# A nanobody at the surface of a MarR family regulator

The starting design is a 126-residue nanobody that rests all three CDR loops on a mostly helical surface of its target, a DNA-binding MarR family transcriptional regulator from Hungatella. Every structure and binding outcome here is computed, and none is measured.

Target sequence: MYESNIIWLLKQLNISLDQYGREEMKDEDITPSQGWVLNYLFSCGEQAKYATDIHAESGISRAAISSILKGLKKGGYIEMRAVSGDDRKKGITLTAKAYRAREMIESVLKRQMERLCSGLSGEELELFTYTLNRMISNIKTDCVKEE

Starting design: QVQLVESGGGLVQAGDSLRLSCAASGRAGFFTSMGWFRQALGKEREFVAVISRELGITYYTDSVKGRFTISRDNAKNTVYLQMNSLKPEDTAVYYCARKPMFNLIRAERESSYNYWGQGTQVTVSS

Predicted structure:
């Protein structure tokens, strides 16, 4: 008798997505999570952004975002600078290196999404996304912020 | 870098239909959302509808649910708002806006949107 475990399937999907993204981005030495954060920053244009903005807009934990940003800074893809008068708040800006990698990053993410969703209808994707969000809400504590 | 141009506004009578378009130009980026807001004379700008461009997921404010349909044509970088069964209270300037994230988290908040069109007037007479 088959037993499907949604938790195990979600884990396997995440691992497979990571493996796909790492192979596609190996020339730039960027992780899949770093690619998604860079994509967000490209979409923000000239607007100053902070780690709190990424957390608020993505739902990714503050700890994970801090780790992603440290890797991007170390890799030379972003700069982080204190805002005048507030040393705890650091503005994030993209570097020339990031812009040189932009088309590759966007292409990889587009291919990843197309491959993941191949053969699925818009209705299937809508239902799946709705269901996933409900599952996230069910498992999340009512603690509003992650610190 | 990104420019949004609304079109399709006009004067119609109650019960009529109207279709708004929002064409995006410039480097739009991937995995974004496009929304519609409206502002009636003397009122605050309010959320109407949003669509995730890549996923096609939608969300509507309660007052337009069932009457308005948001859709997209990604090949043309265009988002549409089909407005059916129009009422005088739908009279407003309609603004297109772009959210730099594909999820609909905080989609009804203006602060989630980083590019705005100049607006198109919709007037519904009784």

Numbering is sequential along each chain, with no antibody scheme. In CDR1, R27 forms salt bridges with target E103 and E106, while binder F30 and F31 cover a patch that includes target W36, L109, K110 and M113. In CDR2, L55 meets target M113, and I57 meets target T129. CDR3 spreads across target Y40, S43 and C44, and its K99 pairs with target E57. Each variant is built from, and compared with, the best design so far, called the incumbent.

## CDR3 and the neighbouring CDR2

The variant with K99->R and I105->L is predicted to bind tighter than the starting design. Arginine keeps the salt bridge to target E57, while leucine lies against target N133, in place of isoleucine's contact with target S58. Either arginine's broader charged group or leucine's different branching could help, but the two are not tested apart. Both mutations are carried forward.

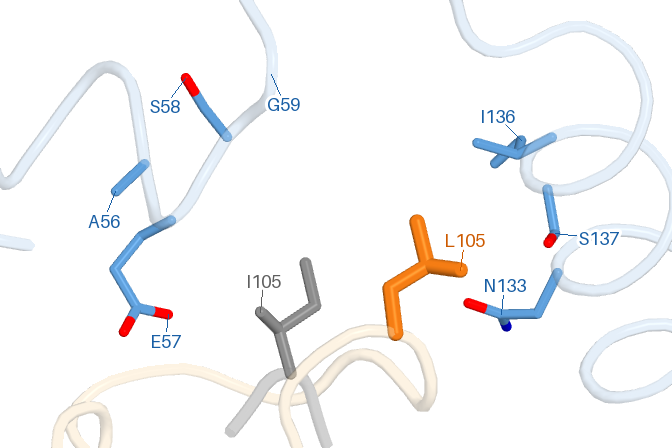
I105->L near target S58, N133 and I136, with the old side chain gray, the new one orange and target residues blue. These views use one predicted model apiece and draw its polar contacts as dashes; the text goes by what most predictions agree on, which may be fewer bonds.

R53->L is predicted to destabilize the complex. Neither side chain at this CDR2 position keeps a steady hold on the target. Elsewhere, binder F30 leaves target L109 and gains a backbone hydrogen bond to target S43, but these mixed changes do not explain the loss. The incumbent stays.

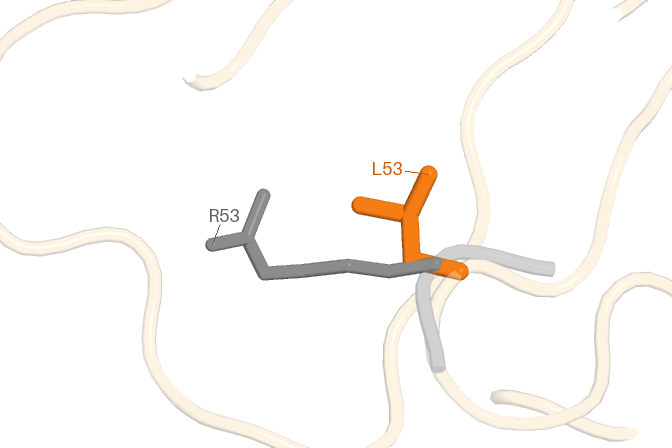
R53->L, with no target residue close enough to draw.

For P100->A, the model expects binding to rise. Proline sits against target Y40, S43 and C44, and alanine keeps Y40 and S43. Binder N114 also moves its hydrogen bond from the backbone of target S43 to target Q47. Removing the proline ring frees the backbone, which may let CDR3 settle more comfortably. This variant becomes the incumbent.

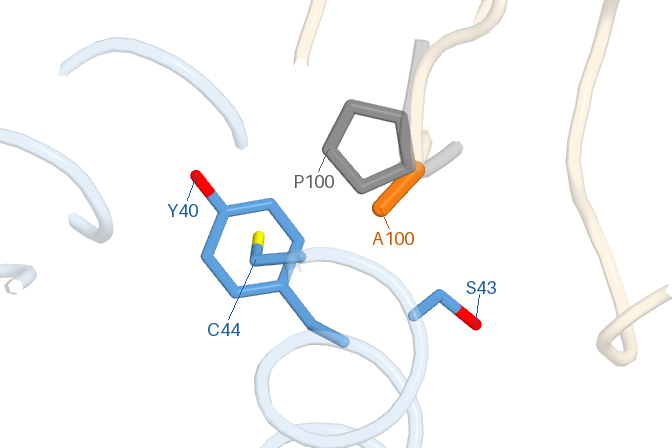
P100->A beside target Y40, S43 and C44.

Together, I57->F and F102->L make predicted binding much weaker. In the incumbent, binder I57 rests on target T129, and binder F102 lies among target Y40, I54, E57 and S58. The variant cannot be placed reliably on the target. Extra bulk in CDR2 or the missing ring in CDR3 could be responsible, and neither mutation is kept.

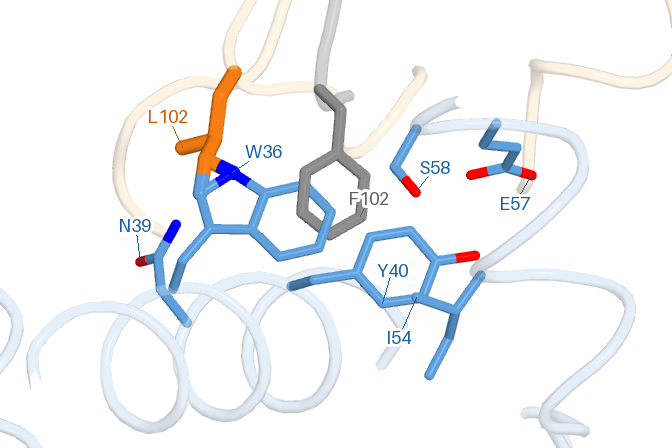
F102->L with target Y40, I54, E57 and S58.

The M101->Q variant is modelled to engage the target far less strongly than the incumbent does. This CDR3 methionine only grazes target Y40, and the more polar glutamine finds no lasting partner. Binder F30 also loses its packing against target W36 and N39, and binder F102 loses target I54. Methionine, which stays, may help organize the surrounding hydrophobic side chains.

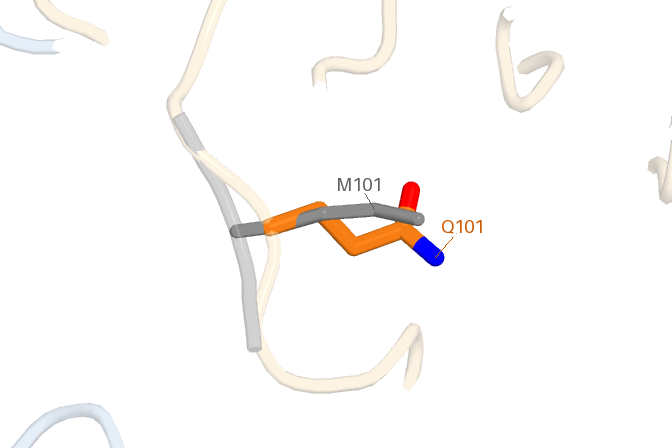
M101->Q, with no target residue within drawing range.

## CDR1 and the base of CDR3

The predicted effect of F30->L is to reduce binding sharply. Phenylalanine nestles among target W36, N39, L109 and K110, with backbone hydrogen bonds to target N39 and S43. Leucine touches target E106, L109 and K110 but loses those bonds. The nanobody shifts, and its R99 parts from target E57. Hydrophobicity alone seems insufficient here, and F30 is retained.

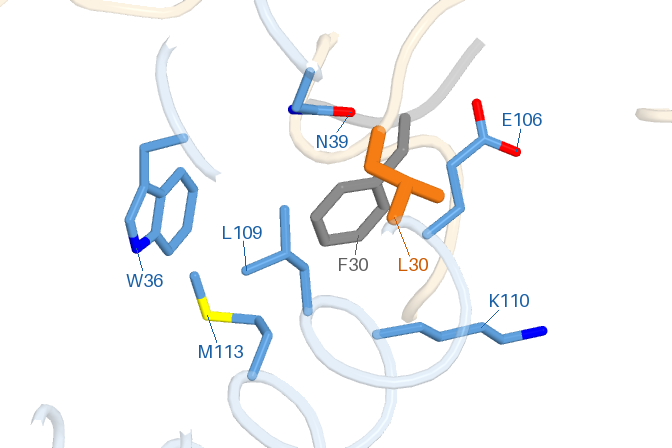
F30->L among target W36, N39, L109 and K110.

Against the incumbent, the variant with F31->E and Y115->T is predicted to bind far more weakly. Binder F31 lies on target W36 and M113, while Y115, at the end of CDR3, skims target S43, C44 and G45. No dependable pose emerges. A carboxylate beside nonpolar residues could be costly, as could losing the tyrosine ring. Both mutations are dropped.

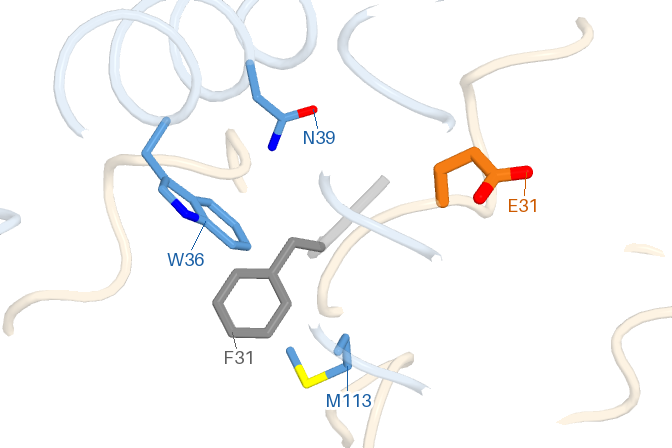
F31->E near target W36, N39 and M113, with the variant laid onto the earlier design's pose.

Combining I57->V with N114->P greatly destabilizes the modelled complex, leaving its arrangement uncertain. Valine shortens the side chain that meets target T129. Proline constrains the backbone and replaces an asparagine that touches target C44 and hydrogen-bonds to target Q47. Their effects cannot be separated, and the incumbent stands.

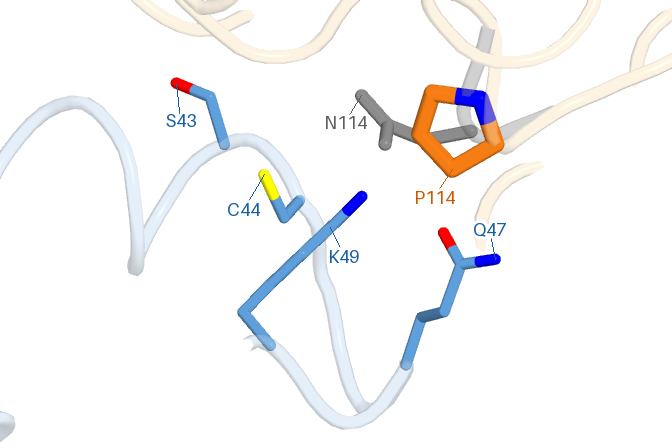
N114->P near target C44 and Q47, with the variant laid onto the earlier design's pose.

For N114->V alone, the model expects binding to fall steeply. Again the nanobody has no trustworthy placement. Valine is close to asparagine in size but lacks its amide, as proline does, so the hydrogen bond to target Q47 may matter. Binder N114 stays.

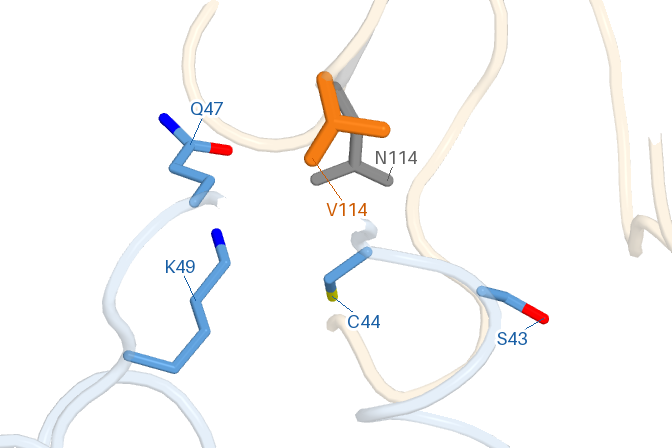
N114->V near target C44 and Q47, overlaid on the earlier design's pose.

Y115->I makes predicted binding much weaker, with no convincing pose. The tyrosine's faint contact with target S43, C44 and G45 hardly explains so large a loss. Its ring may instead support the base of CDR3, which would also fit the earlier variant with threonine here. The mutation is discarded.

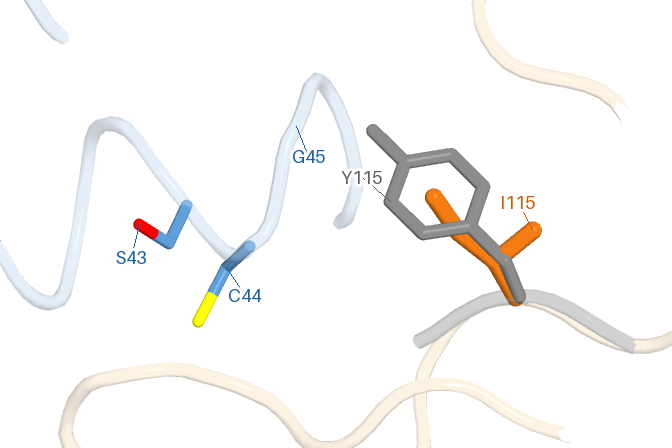
Y115->I near target S43, C44 and G45, overlaid on the earlier design's pose.

The variant with F31->G and E108->R is modelled to engage the target more strongly than the incumbent does. Glycine gives up target W36 and M113, but binder F30 now reaches M113, and binder M101 settles on target Y40 as binder F102 withdraws. In CDR3, R108 brushes target E147, whereas the glutamate has no steady partner. A more flexible CDR1 or a better charge match could account for the gain. Both mutations are carried forward.

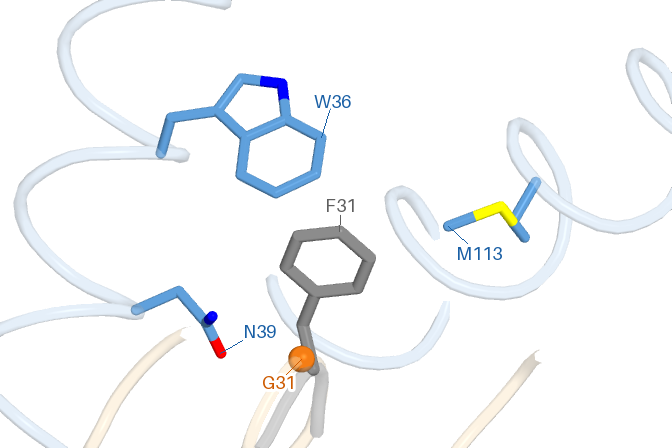
F31->G beside target W36, N39 and M113.

The predicted effect of A100->K is a large reduction in binding. Alanine fits against target Y40, S43 and C44, while the lysine variant cannot be positioned with confidence. Since alanine also outperforms proline, this spot probably suits a small residue, with little room for a long, charged one. Binder A100 remains.

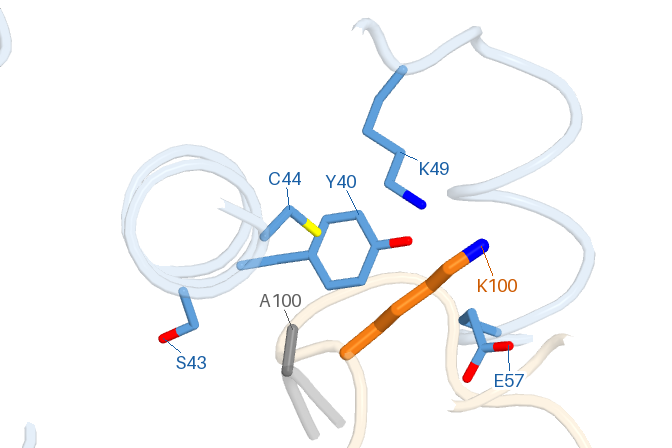
A100->K near target Y40, S43, C44 and K49, overlaid on the earlier design's pose.

## CDR1 and CDR2 along the target's helices

The L55->F variant and the incumbent are predicted to bind about equally. Leucine contacts target M113 and C117, and phenylalanine keeps both while extending to target L125. Binder L104 also gains a backbone hydrogen bond to target N133. The site appears to accept either hydrophobic residue, but added contact brings no clear benefit, so leucine stays.

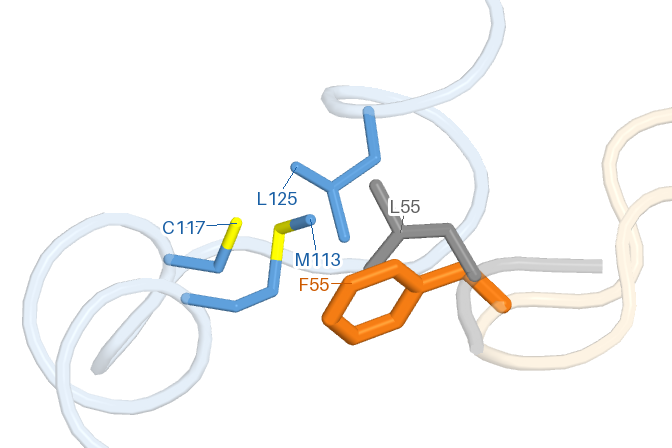
L55->F with target M113, C117 and L125.

Pairing F30->V with T58->I strongly destabilizes the modelled complex. Valine keeps the backbone hydrogen bond to target N39 but loses target K110 and M113. In CDR2, T58 hydrogen-bonds to target E126 and has backbone bonds to target E126 and Y130. Isoleucine, which has no hydroxyl, keeps none of these. The pose shifts, either mutation could be the cause, and neither is kept.

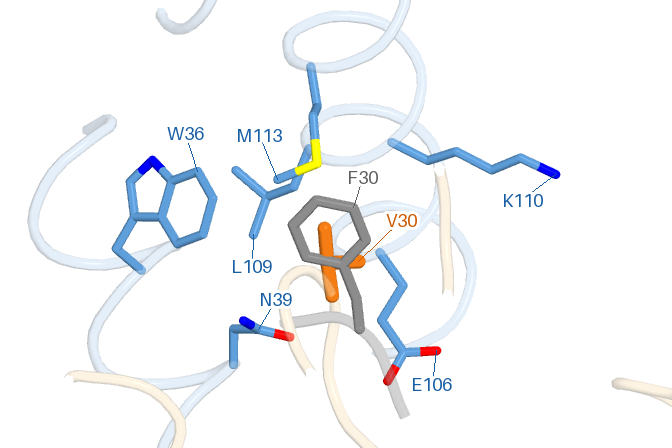
F30->V among target N39, E106, L109 and M113.

For T32->S, the model expects binding to rise. Both CDR1 residues only graze target S43, so the benefit of removing a methyl group is probably indirect. Binder A100 gains a backbone hydrogen bond to target S43, and binder Y115 bonds to the backbone of target C44. Some contacts lapse, including binder F30's with target W36. This variant becomes the incumbent.

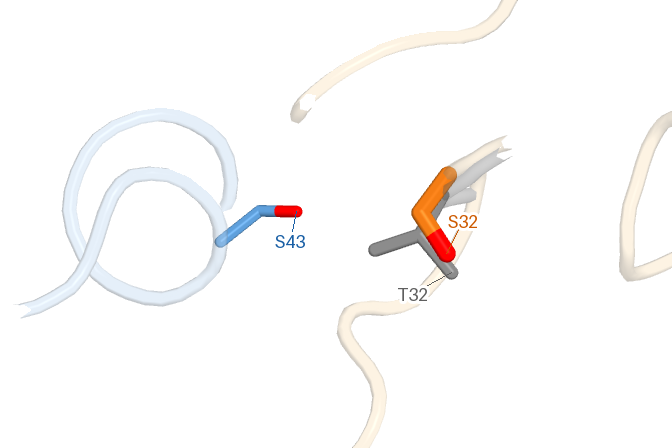
T32->S beside target S43.

R27->W with L105->H makes predicted binding much weaker. Tryptophan still leans on target R102 and removes the repulsion between arginines, but it forfeits the salt bridge to target E106. In CDR3, histidine meets target E146 instead of leucine's partners, target N133 and I136. Either loss could matter, and the incumbent is unchanged.

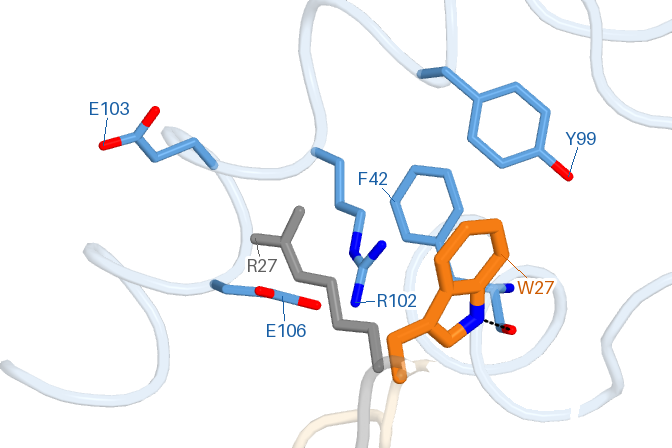
R27->W near target R102, E103 and E106.

The T58->Y variant is expected to engage the target far less strongly than the incumbent does. The hydrogen bonds to target E126 and Y130 vanish, leaving a glancing contact with target G122. The nanobody moves, and its L55 loses target C117. Tyrosine's hydroxyl probably sits too far from the backbone to replace threonine's, so T58 stays.

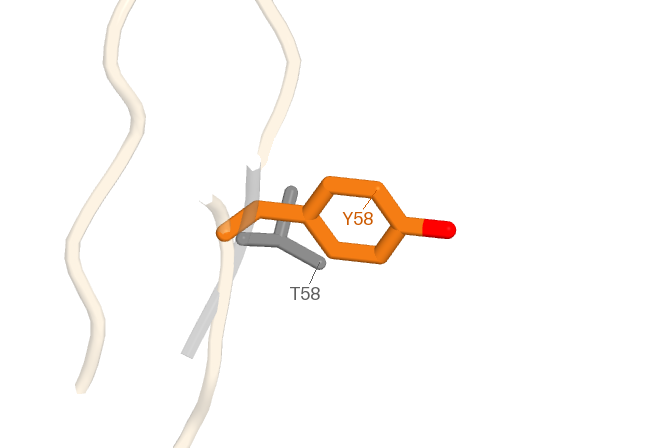
T58->Y, with the old binder laid onto the new pose and no target residue close enough to draw.

The predicted effect of F30->I with R106->W is to reduce binding greatly. Isoleucine keeps the backbone bond to target N39 but misses target M113. In CDR3, tryptophan removes a positive charge near target K140 but loses arginine's hydrogen bond to the backbone of target A56. The pose shifts, and binder I57 leaves target E126 and T129. The cost cannot be assigned to either mutation alone, and both are dropped.

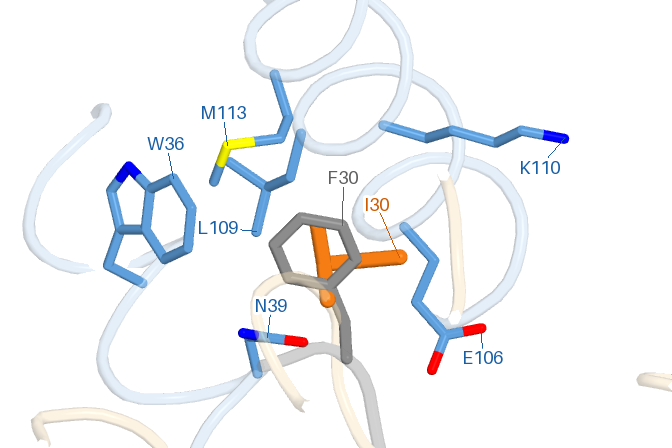
F30->I among target N39, L109, K110 and M113.

## The whole interface

The best design carries F31->G, T32->S, K99->R, P100->A, I105->L and E108->R. It is predicted to bind far better than the starting design, with a confidently modelled interface.

Final design: QVQLVESGGGLVQAGDSLRLSCAASGRAGFGSSMGWFRQALGKEREFVAVISRELGITYYTDSVKGRFTISRDNAKNTVYLQMNSLKPEDTAVYYCARRAMFNLLRARRESSYNYWGQGTQVTVSS

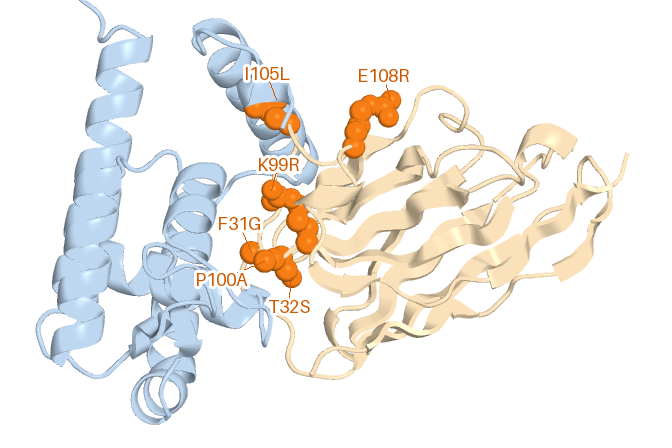
The final complex, with the target pale blue, the binder pale orange and side chains that differ from the start as orange spheres.

In CDR1, the predictions favor phenylalanine at position 30, against target L109, K110 and M113, followed by small residues at 31 and 32. Binder R27 supplies a charge partner for target E106. In CDR2, they favor a short hydroxyl-bearing side chain, threonine, at 58 for target E126, and accept leucine or phenylalanine at 55.

In CDR3, they favor arginine at 99 for target E57, alanine at 100, methionine at 101 for target W36 and Y40, and leucine at 105 for target N133 and I136. Asparagine at 114 and tyrosine at 115 suit the area around target C44 and Q47. Evidence for binder positions 27, 31, 99, 105 and 108 comes only from paired mutations and is less certain.

The predictions argue against an aliphatic residue at binder position 30, leucine at 53, tyrosine at 58, a long charged side chain at 100 and loss of the amide at 114. They also favor caution with lightly touching residues, which may be holding the loops in shape.